# Fitting a Nanobody to Muconolactone Delta-Isomerase

A protein surface that mixes acidic side chains with small nonpolar ones poses a double problem: a binder must compensate the charges it strips of water while also matching the shape between them. The site studied here, on muconolactone Delta-isomerase from Actinomycetes, was such a surface. All structures and binding outcomes below were computed, and none was checked by experiment.

Target sequence: MTSHFIVQIELAAPDDLSAETLVSLRAQETVRARELAEAGALIRLWRIPTRWANIGLWAADDEAALRSTLDSLPLRSLMTITISPVVRHPSDPDGDCNQRTDQR

Starting nanobody: QVQLVESGGSLVQPGGSLRLSCAASGRTKIVLAMGWFRQAPGKEREFVAAIRLSDGKTNYADSAKGRFTLSRDNTKNTVYLQMNSLKPDDTAVYYCAAALPIVGLTEERRYRYWGQGTQVTVSS

Backbone model:
């Protein structure tokens, strides 16, 4: 059983975090995100322009499972996270073809 | 980066019990769930049981419910599959597997790391 969530992440580095550490953590984050995408947990990811933030479409068995996955991210301690559970809307243009969705 | 080593597979009589162990080493902090799969000769590998490492929530295949119990010892990075009331149909190679996210834990494609397998044979 798999559920879907929109996750908004805002990041901020504390003043005492070295640039060297931040570069290393960002590199590790890229690797972890690819692993999660290959495993089917991270489906889409969009950067929010103008600030250090993103919105993603995630899959997990439940919200606690999602939080465990997010807690595994190298940058987790820098994140403020908002989670919104979602389901497919009948009018989704890429959605289920059981009914026609020409009225998009 | 994660290694899994199973142990405990053996020959037992019908009605007997076995305890399988799977020890994880390496980058174990990235592993969020562990599971057991099995493959009998000539059959597809099938899900047996999984456990979420943070909260201990378990999921069992119908064939395992009531007979098998999956537990964890996070201090040893080890999970245990206690198998009771074994039947000849339980004969298989049992594989331990580790999942990085907790999504679709009954599906083998969700598991990144796999053990070598341990043989369980239930025969008179």
């Amino acid at each position: 059983m798999t559920s879907h969530f929109i996750v908004q992440i805002e990041l901020a580095a504390p003043d005492d975090l070295s640039a060297e550490t931040l570069v290393s953590l960002r590199a590790q984050e890229t690797v972890r995100a690819r692993e999660l995408a290959e495993a089917g947990a991270l489906i889409r990811l969009w950067r929010i322009p103008t600030r250090w933030a993103n919105i993603g479409l995630w899959a997990a068995d439940d919200e606690a499972a999602l939080r465990s996955t997010l807690d595994s991210l190298p940058l987790r301690s820098l994140m403020t996270i908002t989670i919104s559970p979602v389901v497919r809307h009948p009018s989704d243009p890429d959605g289920d073809c059981n009914q026609r969705t020409d009225q998009r | 980066q994660v290694q899994l080593v199973e142990s405990g597979g053996s020959l037992v009589q019908p009605g007997g019990s076995l305890r399988l162990s799977c020890a994880a080493s390496g980058r174990t902090k990235i592993v969020l769930a562990m599971g057991w799969f099995r493959q009998a000769p000539g059959k597809e590998r099938e899900f047996v049981a999984a456990i979420r490492l943070s909260d201990g929530k378990t999921n069992y295949a119908d064939s395992a419910k009531g007979r098998f119990t999956l537990s964890r010892d996070n201090t040893k990075n080890t999970v245990y599959l206690q198998m009771n009331s074994l039947k000849p149909d339980d004969t298989a190679v049992y594989y331990c597997a580790a999942a990085l996210p907790i999504v679709g834990l009954t599906e083998e494609r969700r598991y990144r790391y796999w053990g070598q397998g341990t043989q369980v044979t239930v025969s008179s």

Residues are numbered sequentially along each chain, not by an antibody scheme. Each step mutated the working design, the best nanobody so far, and was compared with it.

## Step 1: Ile102 to Phe

The binder's Ile102, in CDR3, packed against the target's Asp61 and Ala65 and shared a backbone hydrogen bond with Asp61. The Phe variant was predicted to bind far less tightly and was discarded. It had no reliable pose, perhaps because the ring was too large for the space.

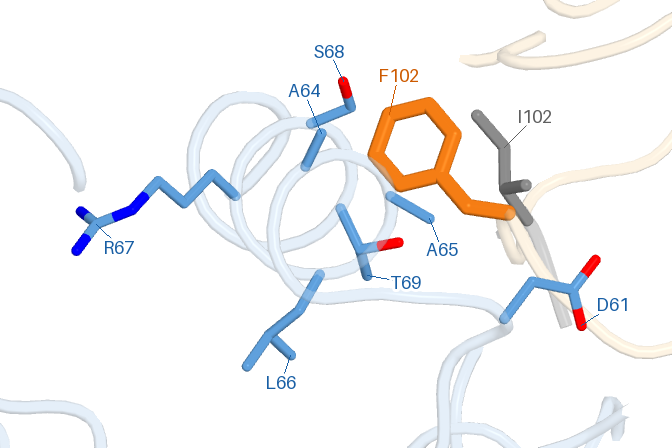
Ile102 to Phe, overlaid on the earlier pose near target Asp61, Ala65 and Ser68, with the old side chain gray, the new one orange and target residues blue. In every panel, a dashed line is a polar contact in that particular model; the text follows the consensus of the predictions, so the two can differ.

## Step 2: Ile102 to His

The same isoleucine, lying against the target's Asp61 and Ala65, became histidine. Predicted binding came out much weaker, so Ile stayed. Again no clear pose emerged. Since a polar ring fared like a nonpolar one, shape was the likelier obstacle.

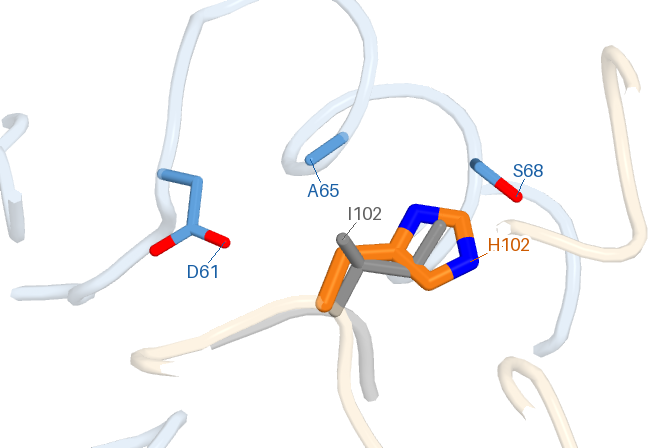
Ile102 to His near target Asp61, Ala65 and Ser68.

## Step 3: Leu32 to Met

In CDR1, Leu32 rested on the target's helical Ser68 and Thr69. Methionine was expected to leave binding essentially unchanged and was not adopted. It extended the packing to the target's Ser72, while the binder's Ser54 lost its hydrogen bond to Ser68, possibly an even trade.

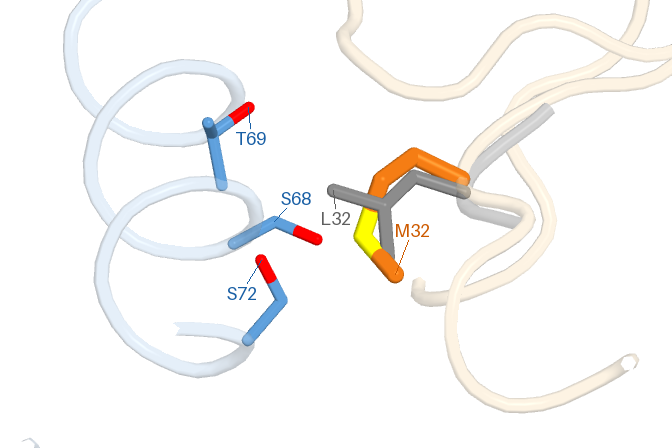
Leu32 to Met near target Ser68, Thr69 and Ser72.

## Step 4: Ser54 to Gly and Pro101 to Asn

Ser54, in CDR2, hydrogen-bonded to the target's Ser68, and Pro101, in CDR3, packed against its Leu36, Ala39 and Ala41. The predicted result of mutating both was a large loss of binding, and neither change was kept. The pose was uncertain. A polar amide may have suited that nonpolar patch poorly, but the two effects could not be separated.

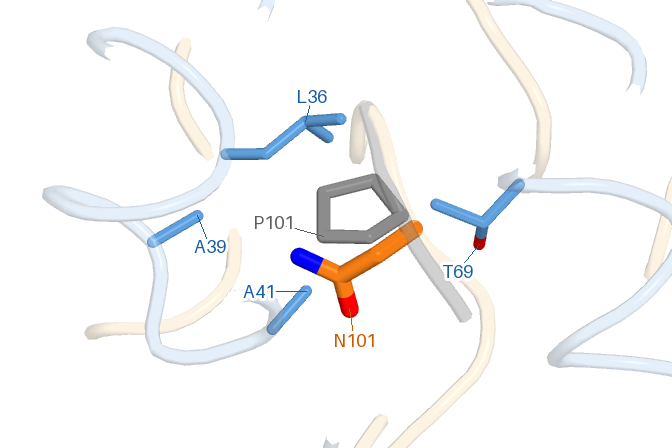
Pro101 to Asn, overlaid on the earlier pose near target Leu36, Ala39 and Ala41.

## Step 5: Pro101 to Ala

Here Pro101 alone was changed, at its contact with the target's Leu36, Ala39 and Ala41. The variant was predicted to bind more tightly and became the working design. Alanine only grazed those residues, while the binder's Leu32 lost its packing on Ser68 and Val103 its packing on Ala60. The contacts did not explain the gain; removing the ring may have let the loop relax.

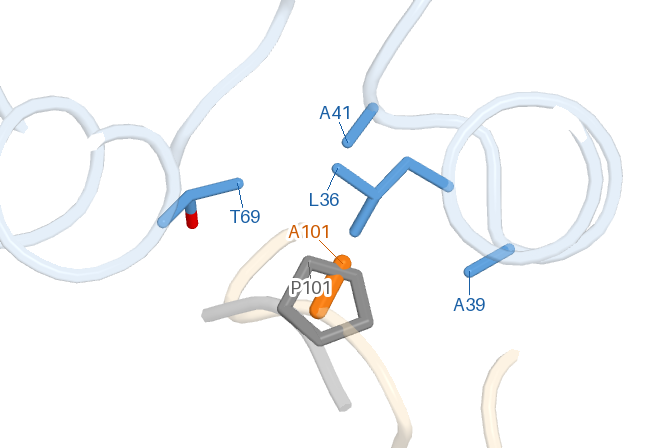
Pro101 to Ala near target Leu36, Ala39 and Ala41.

## Step 6: Ser54 to Gly

Ser54 still hydrogen-bonded to the target's Ser68. With glycine, modelled binding came out weaker, so Ser stayed. Gly54 made no lasting target contact. Because the same bond had vanished in step 3 at no net cost, added loop flexibility may also have contributed.

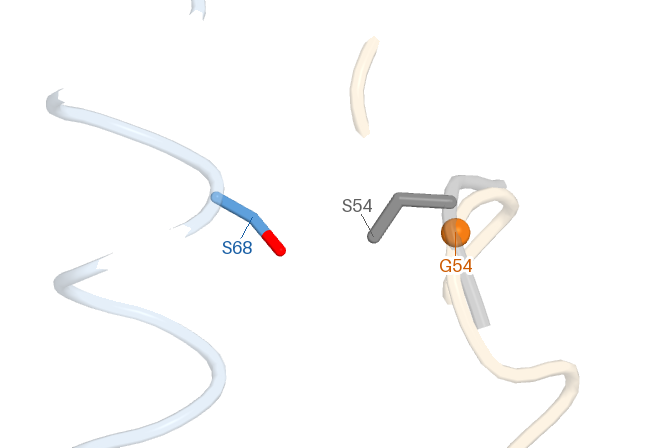
Ser54 to Gly near target Ser68.

## Step 7: Leu32 to Tyr and Ser54 to Asp

Leu32 now packed on the target's Thr69, and Ser54 retained its bond to Ser68. Together, the mutations were expected to weaken binding sharply and were dropped. No trustworthy pose was found. Either a bulky ring against the helix or a new negative charge near an acidic surface could have been responsible.

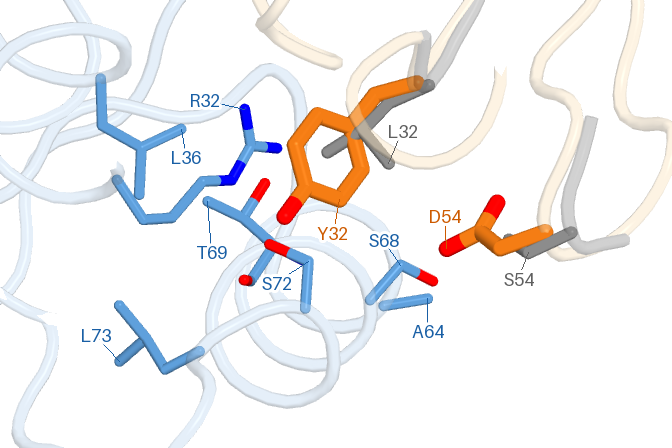
Leu32 to Tyr and Ser54 to Asp, overlaid on the earlier pose near target Ser68, Thr69 and Ser72.

## Step 8: Ile102 to Ala

Ile102 touched the target's Asp61 and Ala65 and bonded to the Asp61 backbone. The computed result of trimming it to alanine was improved binding, and the mutation was carried forward. Its packing disappeared, but the backbone bond survived and the binder's Val103 regained contact with Ala60. A compact residue probably let the loop settle better, consistent with the poor showing of Phe and His.

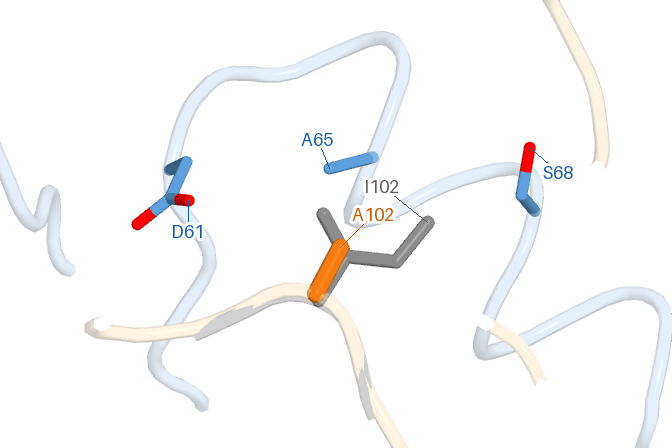
Ile102 to Ala near target Asp61, Ala65 and Ser68.

## Step 9: Asp55 to Asn and Gly104 to Pro

Asp55, in CDR2, only brushed the target's Ala64, whereas the backbone of Gly104, in CDR3, hydrogen-bonded to Asp61. The double variant was predicted to bind far less tightly and was set aside. It could not be placed with confidence. Proline was the likelier cause, since it lacks an amide hydrogen and restricts the backbone, but it was not tested alone.

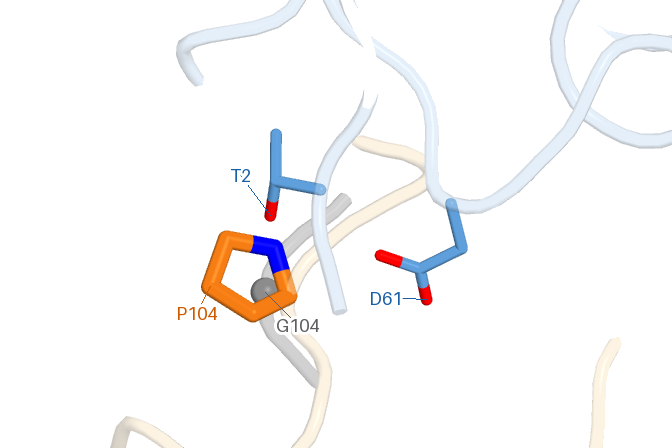
Gly104 to Pro, overlaid on the earlier pose near target Thr2 and Asp61.

## Step 10: Arg27 to Lys and Lys57 to Tyr

Arg27, in CDR1, formed a salt bridge with the target's Glu35, and Lys57, in CDR2, formed one with Asp62. With both mutated, predicted binding came out much weaker, so the originals stayed. The binding geometry was unresolved. Tyrosine removed a positive charge, and lysine has less reach than arginine; either might have mattered.

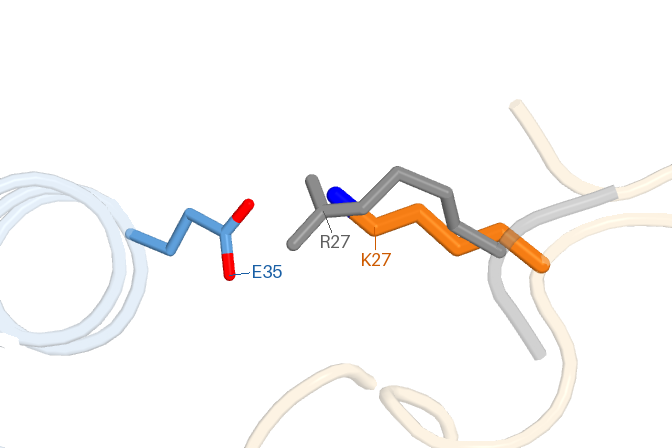
Arg27 to Lys near target Glu35.

## Step 11: Arg110 to Tyr

Arg110, in CDR3, hydrogen-bonded to the backbone of the target's Ala39. Tyrosine was expected to weaken binding greatly and was not kept. It merely skimmed Ala39 and Gly40, although the binder's Arg52 gained packing on Ala65. That gain apparently did not make up for the lost bond and charge.

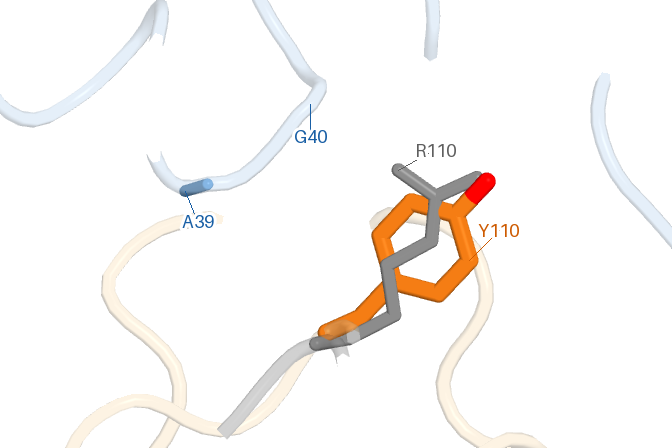
Arg110 to Tyr near target Ala39 and Gly40.

## Step 12: Arg112 to Ser

In the working design, Arg112 of CDR3 formed a salt bridge with the target's Glu38. The predicted result of substituting serine was a large loss of binding, so Arg stayed. The variant had no dependable pose. Short and neutral, serine presumably could not replace the ion pair.

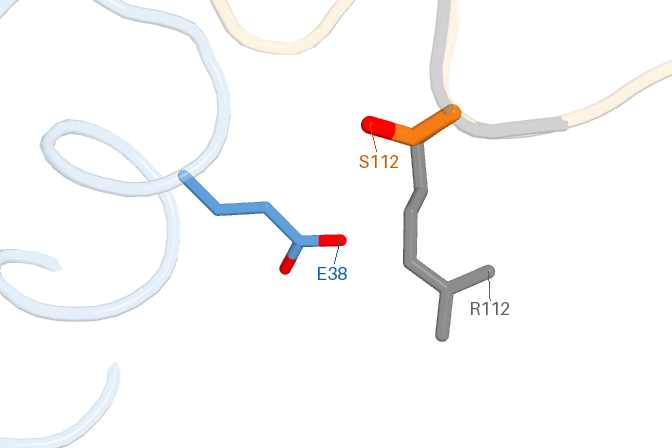
Arg112 to Ser near target Glu38.

## Step 13: Ala102 to Pro and Thr106 to Arg

Ala102 held the backbone bond to the target's Asp61, while Thr106, also in CDR3, had no persistent target contact. This variant was predicted to bind more tightly, and both mutations entered the working design. Pro102 kept the bond, presumably through its carbonyl, and packed on Ala65. The binder's Arg52 also met Ala65, while Ser54 lost its bond to Ser68. Arg106 made no stable contact. The compact proline ring may have steadied the loop, or the added charge may have suited the acidic site; neither was isolated.

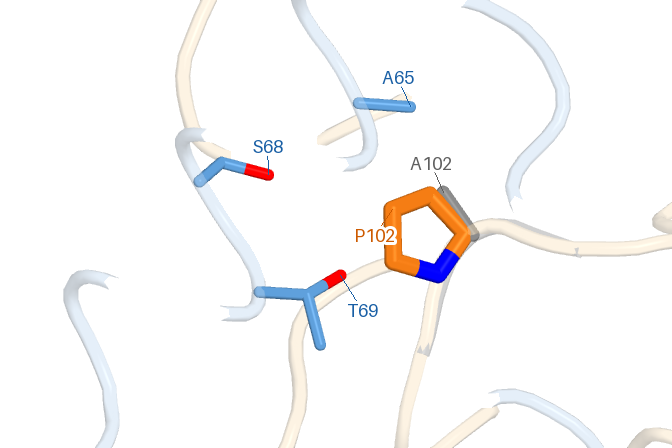
Ala102 to Pro near target Ala65, Ser68 and Thr69.

## Step 14: Val103 to Trp

Val103, in CDR3, packed against the target's Ala41 and the strand residues Ala59 and Ala60. With tryptophan, computed binding came out far weaker, so Val stayed. No convincing pose remained, suggesting that the indole overfilled this space.

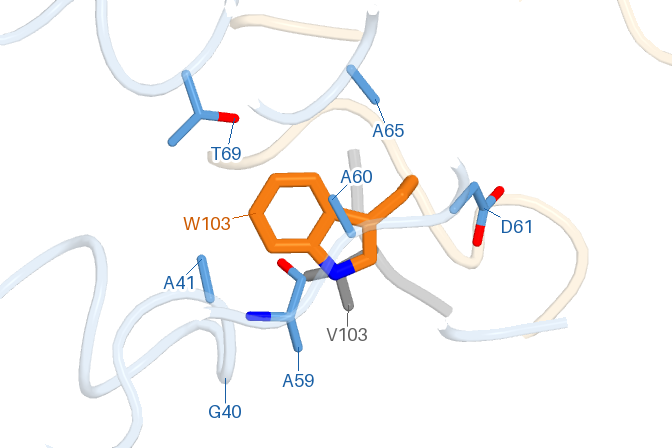
Val103 to Trp near target Ala41, Ala59 and Ala60.

## Step 15: Val103 to Tyr

The same valine, seated on the target's Ala41, Ala59 and Ala60, became tyrosine. This was expected to weaken binding severely and was discarded. The ring kept those contacts and added Thr2, Gly40 and Asp61, but the binder's Pro102 lost its backbone bond to Asp61. The wider packing probably came at the price of displacing the loop.

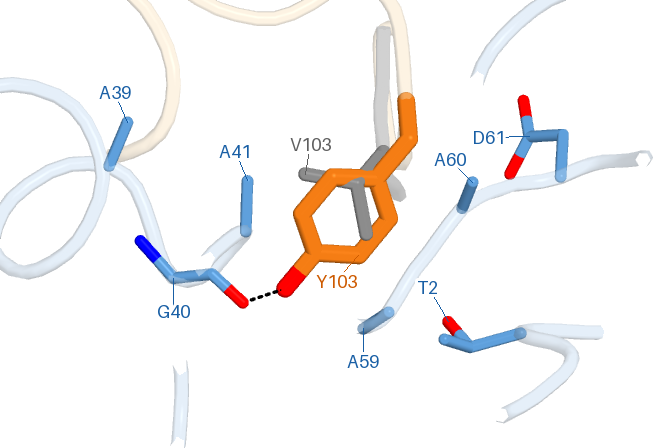
Val103 to Tyr near target Thr2, Ala41, Ala59, Ala60 and Asp61.

## Step 16: Asp55 to Glu and Arg110 to Pro

Asp55 lightly touched the target's Ala64, and Arg110 bonded to its Ala39 backbone. The predicted result of the pair was no appreciable change in binding, and the working design stood. Glu55 still only brushed Ala64, and Pro110 grazed Ala39. However, the binder's Arg109 gained hydrogen bonds to the backbone of the target's Ala37 and Glu38, and Val103 added packing on Gly40. These contacts, absent from the Tyr110 variant, may have offset the loss of Arg110.

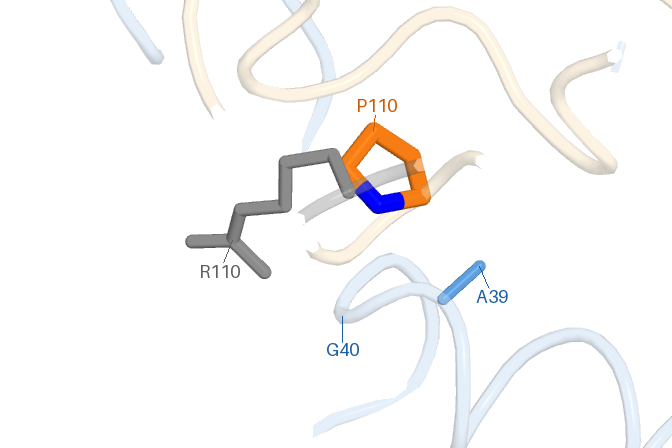
Arg110 to Pro near target Ala39 and Gly40.

## The resulting design

The best design came from step 13 and differed from the start by Pro101 to Ala, Ile102 to Pro and Thr106 to Arg. It was predicted to bind far better than the starting nanobody, with a confidently modelled interface.

Final sequence: QVQLVESGGSLVQPGGSLRLSCAASGRTKIVLAMGWFRQAPGKEREFVAAIRLSDGKTNYADSAKGRFTLSRDNTKNTVYLQMNSLKPDDTAVYYCAAALAPVGLREERRYRYWGQGTQVTVSS

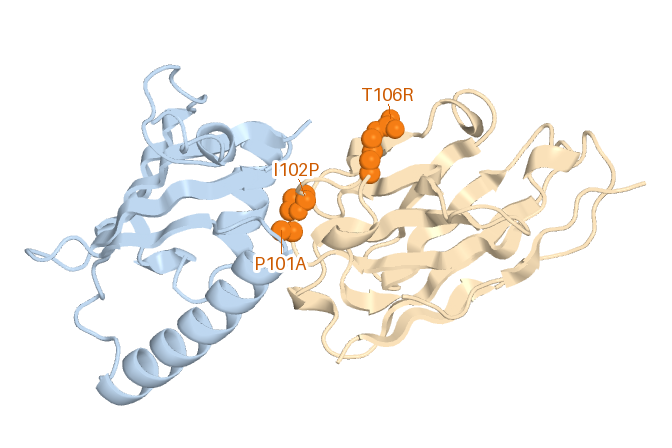
The whole final complex, with the target pale blue, the binder pale orange and side chains that differ from the start as orange spheres.

## What the predictions favored

The predictions favored a compact stretch of CDR3: Ala at binder position 101, Ala or Pro at 102, and Val at 103 against the target's Ala41, Ala59 and Ala60. The backbones of residue 102 and Gly104 bonded to the target's Asp61, while those of Ile30 and Leu100 bonded to its Arg32. At binder position 32, Leu or Met suited the helix around Thr69.

The modelled interface also paired positive binder side chains with the target's acids: Arg27 with Glu35, Arg52 and Lys57 with Asp62, and Arg112 with Glu38. Arg110 bonded to the target's Ala39 backbone, and its removal was tolerated only when Arg109 made bonds nearby.

The predictions argued against aromatic rings at 102 or 103, glycine at 54, and giving up salt bridges or the backbone bonds to Asp61. On this surface, a well-seated loop appeared to matter more than extra side-chain contact.